# Exploring a minibinder against a clostridial nucleotidyl transferase domain

Let's begin with the surface the binder covered: an acidic stretch of beta strands, flanked by loops carrying an arginine on one side and an asparagine on the other. It belonged to a polymerase nucleotidyl transferase domain-containing protein from Clostridia.

The target: MNVNEVIEKAAALCRKYSAKEIILFGSRAKGTETERSDIDIAVSGVQDFGQLEEEIDALPTLYTVDLVNIDTCGNQLLKEDIEKYGRKI

The starting minibinder, 78 residues long: GESEKERTDREDRVMLALRDRLRDEKREVARLFREHKKLRQSKPDKNYAKRLKELTAAYNKAKNAVYDVVQAEARKAQ

Predicted starting complex, target first:
Amino acid sequence: MNVNEVIEKAAALCRKYSAKEIILFGSRAKGTETERSDIDIAVSGVQDFGQLEEEIDALPTLYTVDLVNIDTCGNQLLKEDIEKYGRKI
Amino acid sequence: GESEKERTDREDRVMLALRDRLRDEKREVARLFREHKKLRQSKPDKNYAKRLKELTAAYNKAKNAVYDVVQAEARKAQ
């Protein structure tokens, strides 16, 4: 799977778990990524975040998807970065 | 030169070493990923930017080490 296919499948899983927002952030949203950069995705409104994480981790890919639950994140700097540079997907 | 049996035995040892190294490198990636994720989701302290930079560099280095082993396995399979 190429990076765009991984993002699409991860977003589909987030929707399966009723995510209200699905936001690509980090280097891939800022345009500073390398080929091997993680795929950073933030979600809100997910009912079973742990199960969502398990299904995303099971995707057949060498890319790491770093999934952040906005509802439980304690890092205001990260939340501001998501708000400023994030792209809804 | 090297007999066919000697070559096969050497290739087997190489594949076992790559498997063992891959396991060790993946374990390190998993450890660093968990630390990196924990730091990013926790309330930042005054050292956050420095700690994040250092941990990101260590994590990326560990991921590159796994990638190198995967590439070595792919070449061996040819």

The binder's first helix brought Phe33, Lys37 and Arg40 to the strands, while its second faced target Arg36 and Asp38. Every structure and outcome here was computed rather than measured. Each mutant was compared with its parent, the best binder design so far.

## 1. Serine 42 to asparagine

Serine 42 to asparagine had no clear effect on predicted binding. From the loop between the binder's helices, either residue only grazed target Gly74 and Asn75.

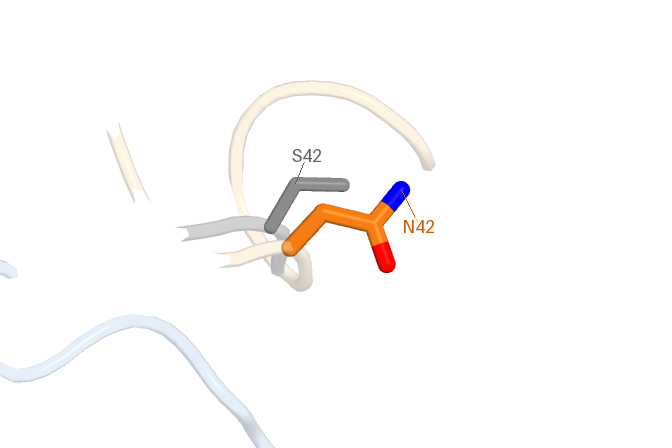
Binder serine 42 (gray) to asparagine (orange), with no target residue (blue) near enough to draw. These views use one predicted model apiece and draw its polar contacts as dashes; the text follows the consensus of the predictions, so the two can differ.

## 2. Arginine 51 to lysine

The arginine 51 to lysine mutant was modelled as neither stronger nor weaker. Neither side chain made lasting contact from this second-helix position, although binder Arg40 stopped resting on target Phe25.

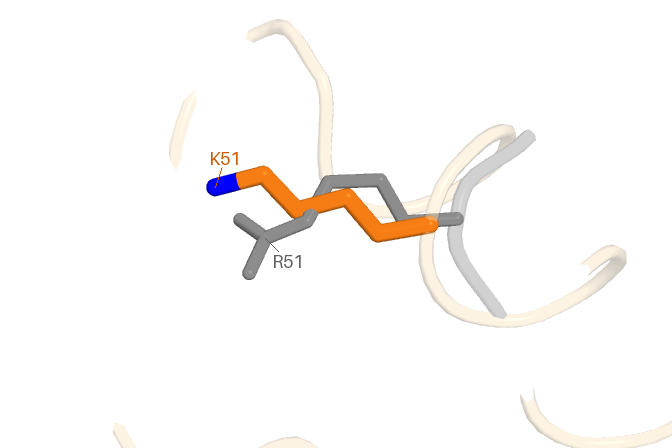
Arginine 51 to lysine, with no target residue nearby.

## 3. Tyrosine 59 to lysine

Tyrosine 59 to lysine was predicted to preserve affinity. On the second helix, tyrosine had packed against and hydrogen-bonded to target Asp38. Lysine formed a salt bridge instead, apparently an adequate substitute. Elsewhere, the binder gained packing against target Leu62 and Val65, while its Lys37 released target Asp66 and Leu67.

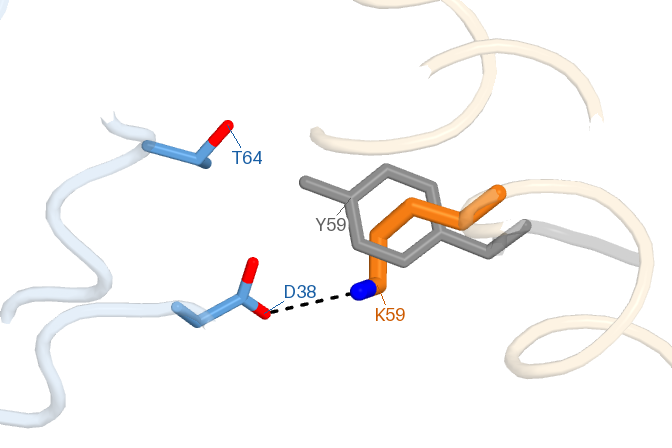
Tyrosine 59 to lysine, beside target Asp38 and Thr64.

## 4. Serine 42 to arginine

Serine 42 to arginine is worth a look, because it hardly moved predicted binding. Even this long, charged side chain merely brushed target Gly74 and Asn75.

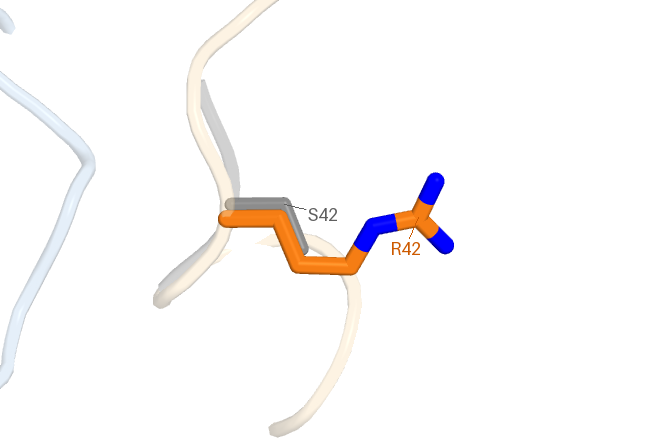
Serine 42 to arginine, with no target residue drawn.

## 5. Lysine 63 to asparagine

With lysine 63 to asparagine, the modelled grip loosened. From the second helix, lysine had formed a salt bridge with target Asp38 and a hydrogen bond to the backbone of target Arg36. Asparagine scarcely reached that arginine, and probably offered too little in exchange.

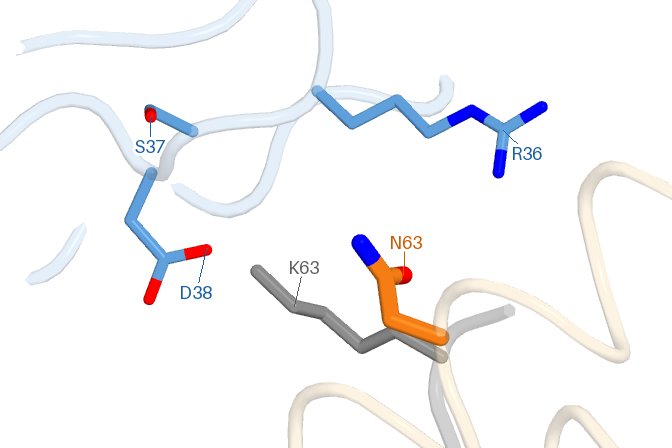
Lysine 63 to asparagine, beside target Arg36, Ser37 and Asp38.

## 6. Tyrosine 67 to aspartate

For tyrosine 67 to aspartate, computed binding was essentially flat. This second-helix position still lay against target Arg36 and added a salt bridge to it. Perhaps the cost of stripping water from the charges offset their attraction.

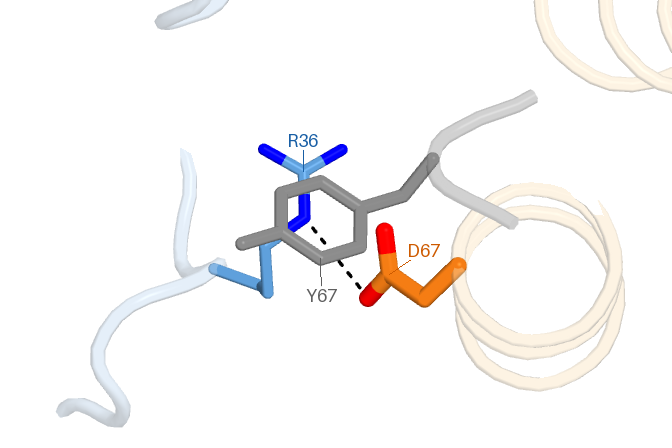
Tyrosine 67 to aspartate, beside target Arg36.

## 7. Tyrosine 67 to isoleucine

Tyrosine 67 to isoleucine was favorable for predicted binding. Isoleucine kept the packing against target Arg36, which gained a salt bridge with binder Asp68 and hydrogen bonds with binder Gln71 and the backbone of binder Asn64. The smaller side chain may have let the arginine settle against the helix. This mutant replaced the starting design as the parent.

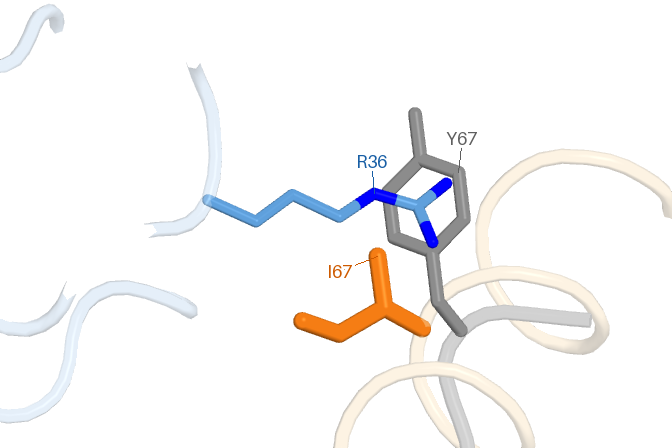
Tyrosine 67 to isoleucine, beside target Arg36.

## 8. Serine 42 to asparagine

Built on the Ile67 parent, the serine 42 to asparagine mutant was the weaker predicted binder. Its glancing local contacts were unchanged and did not explain why. Elsewhere, binder Gln41 left target Val68, and target Arg36 lost its links to binder Asp68 and the Asn64 backbone.

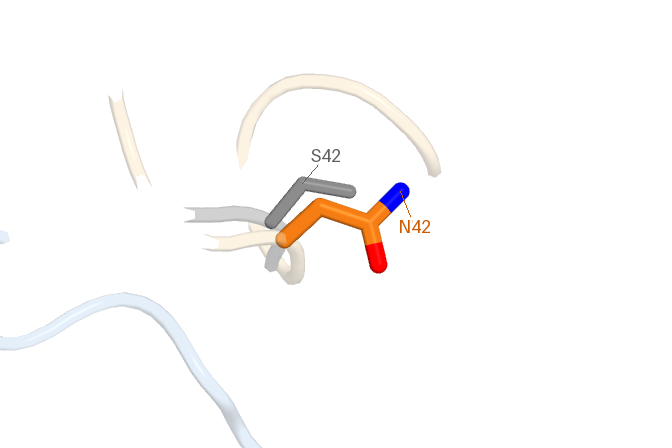
Serine 42 to asparagine, with no target residue drawn.

## 9. Phenylalanine 33 to lysine

Phenylalanine 33 to lysine was predicted to reduce affinity sharply. The ring had lain across target Thr64 and Asp66. Lysine instead paired with target Asp57 and hydrogen-bonded to the target's Val65 backbone, while binder Lys37 and Tyr59 lost contacts. Polar bonds apparently could not replace a broad, nonpolar face on the strand.

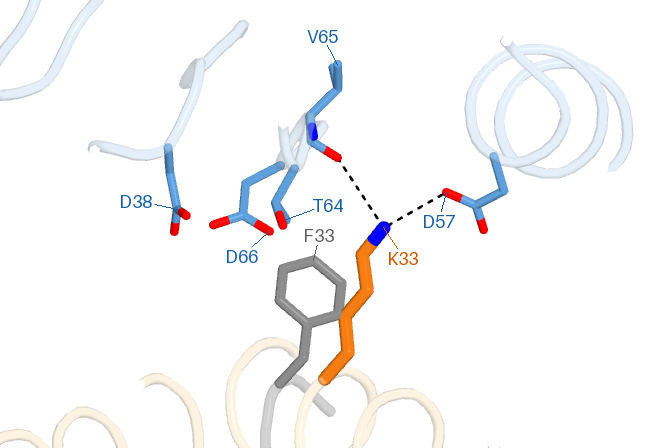
Phenylalanine 33 to lysine, among target Asp38, Asp57, Thr64, Val65 and Asp66.

## 10. Isoleucine 67 to arginine

Isoleucine 67 to arginine deserves a moment, because it impaired predicted binding. Packing against target Arg36 survived, but positive charges now sat close together. Repulsion probably disturbed that target residue, which lost bonds to binder Lys63, Asn64 and Asp68.

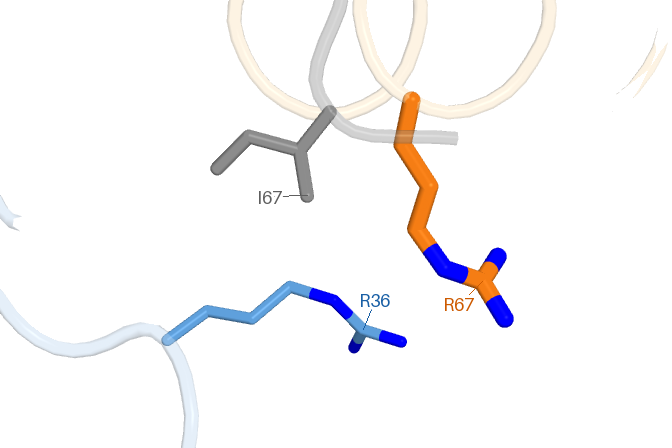
Isoleucine 67 to arginine, beside target Arg36.

## 11. Tyrosine 59 to leucine

With tyrosine 59 to leucine, the modelled grip loosened greatly. Leucine only skimmed target Asp38, and binder Lys37 let go of target Asp66 and Leu67. The tolerated lysine at 59 had incurred those same Lys37 losses, so the likelier problem was leucine's lack of a far-reaching polar tip.

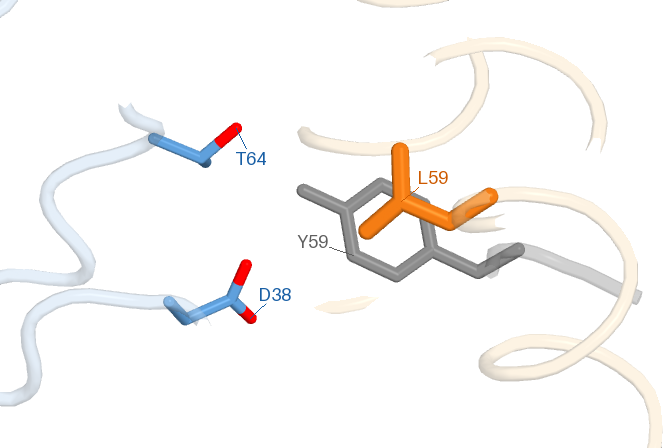
Tyrosine 59 to leucine, beside target Asp38 and Thr64.

## 12. Tyrosine 59 to alanine

For tyrosine 59 to alanine, the computed outcome was strongly negative for binding. Alanine gave up target Asp38 and found no stable partner, and salt bridges from binder Lys37 and Asp68 also disappeared. Again, the position seemed to need both reach and polarity.

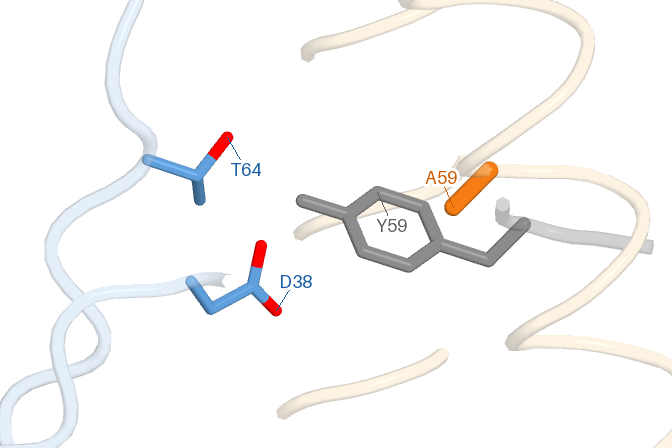
Tyrosine 59 to alanine, beside target Asp38 and Thr64.

## 13. Lysine 37 to glutamate

Lysine 37 to glutamate was highly unfavorable for predicted binding. Lysine had bridged target Glu53 and Asp66 and hydrogen-bonded to the target's Leu67 backbone. The mutant could not be placed reliably on the target, plausibly because an acid now faced other acids.

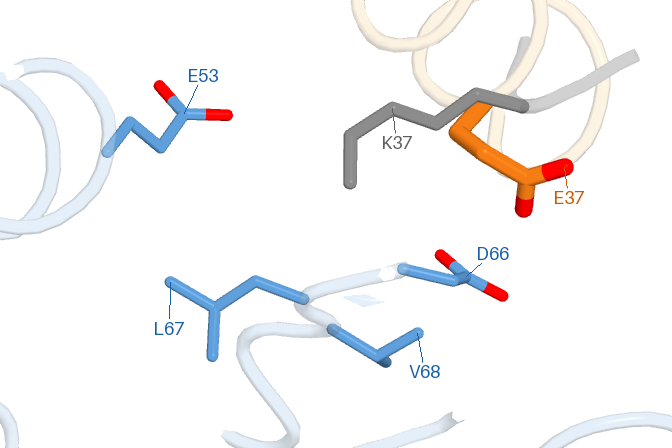
Lysine 37 to glutamate, with target Glu53, Asp66, Leu67 and Val68.

## 14. Lysine 63 to histidine

The lysine 63 to histidine mutant was predicted to bind far more strongly than its parent. Histidine traded lysine's bonds with target Arg36 and Asp38 for a hydrogen bond to the backbone of target Leu62. Far along the binder, Glu4 met target Asn2, and Lys5 formed a salt bridge with target Glu5. Meanwhile, binder Lys37 released target Asp66, and binder Tyr59 left target Asp38.

Remember that asparagine had surrendered the same lysine bonds without reaching Leu62. Histidine's new attachment may have seated the binder differently, extending the interface. This mutant, carrying Ile67 and His63, became the parent.

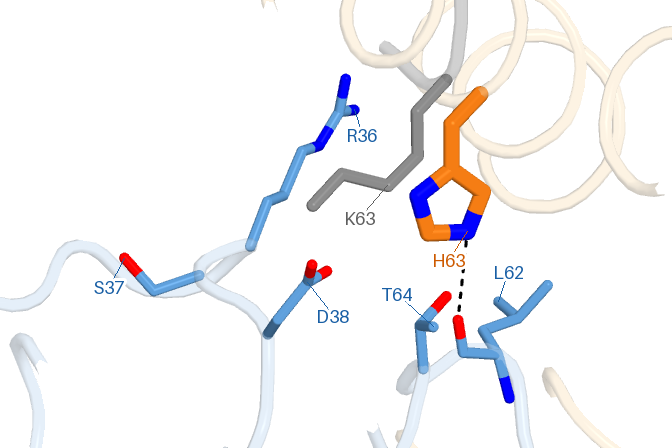
Lysine 63 to histidine, among target Arg36, Ser37, Asp38, Leu62 and Thr64.

## 15. Serine 42 to asparagine

Against this parent, serine 42 to asparagine was predicted to reduce affinity greatly. The loop residue still just brushed target Gly74 and Asn75, yet binder Glu4 and Lys5 lost their new partners. Nothing local explained that distant effect. Notice how the cost of one mutation depended on its parent.

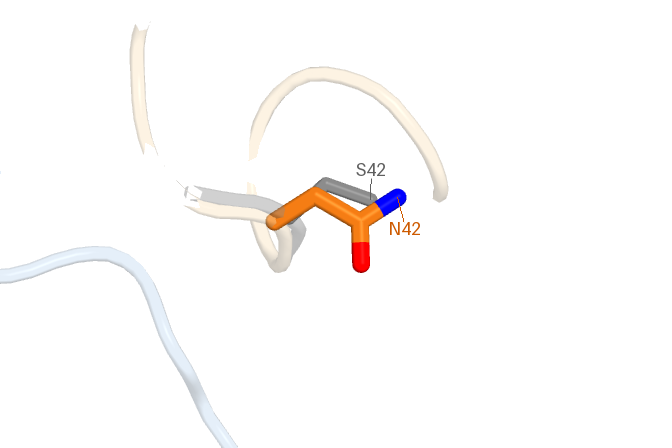
Serine 42 to asparagine, with no target residue close enough to show.

## 16. Isoleucine 67 to tryptophan

Isoleucine 67 to tryptophan merits attention, because it left predicted binding about level. Isoleucine by now touched target Leu62 as well as Arg36, and the larger ring added target Tyr63. Binder Gln41 and Tyr59 gained hydrogen bonds too, but the extra contacts brought no evident advantage, and isoleucine stayed.

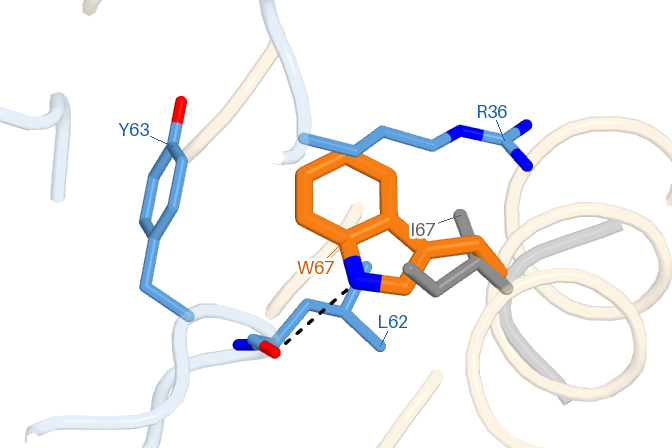
Isoleucine 67 to tryptophan, beside target Arg36, Leu62 and Tyr63.

## 17. Arginine 40 to leucine

With arginine 40 to leucine, the modelled grip slackened drastically. Arginine had rested against target Phe25 and Leu78, formed salt bridges with target Asp40 and Asp66, and hydrogen-bonded through its backbone to target Asn75. No trustworthy bound arrangement emerged for the mutant, presumably because leucine lacked the charge and length to engage those aspartates.

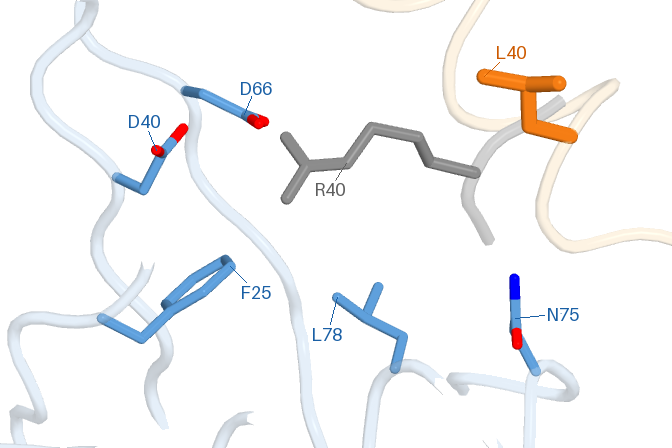
Arginine 40 to leucine, with target Phe25, Asp40, Asp66, Asn75 and Leu78.

## What the predictions favored

The best design carried two mutations, tyrosine 67 to isoleucine and lysine 63 to histidine. It was predicted to bind far better than the start, with a confidently modelled interface.

Its sequence: GESEKERTDREDRVMLALRDRLRDEKREVARLFREHKKLRQSKPDKNYAKRLKELTAAYNKAHNAVIDVVQAEARKAQ

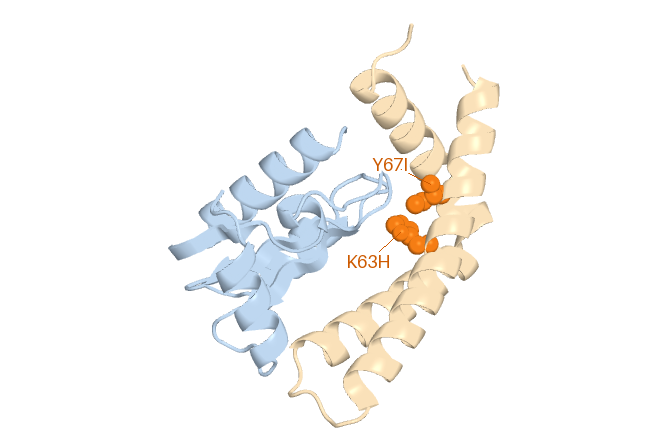
The final complex, with the target pale blue, the binder pale orange and the mutated side chains as orange spheres.

So what did this target want? On the binder's first helix, the predictions favored aromatic Phe33 over the strand and positive Lys37 and Arg40 facing the target's acids, though each was tested against only one replacement. In the final model, the early part of that helix also engaged the target's amino terminus.

On the second helix, they favored a long, polar-tipped residue at 59, where tyrosine ended up bonded to target Thr64, and histidine at 63, reaching the target's Leu62 backbone. At 67, hydrophobic isoleucine or tryptophan served about equally against target Arg36 and Leu62, with polar binder neighbors holding that arginine.

The predictions argued against lysine at binder position 33, an acid at 37, leucine at 40, shorter nonpolar residues at 59, asparagine at 63 and a positive charge at 67. They also favored keeping Ser42 over asparagine in the improved designs, even though that position hardly touched the target.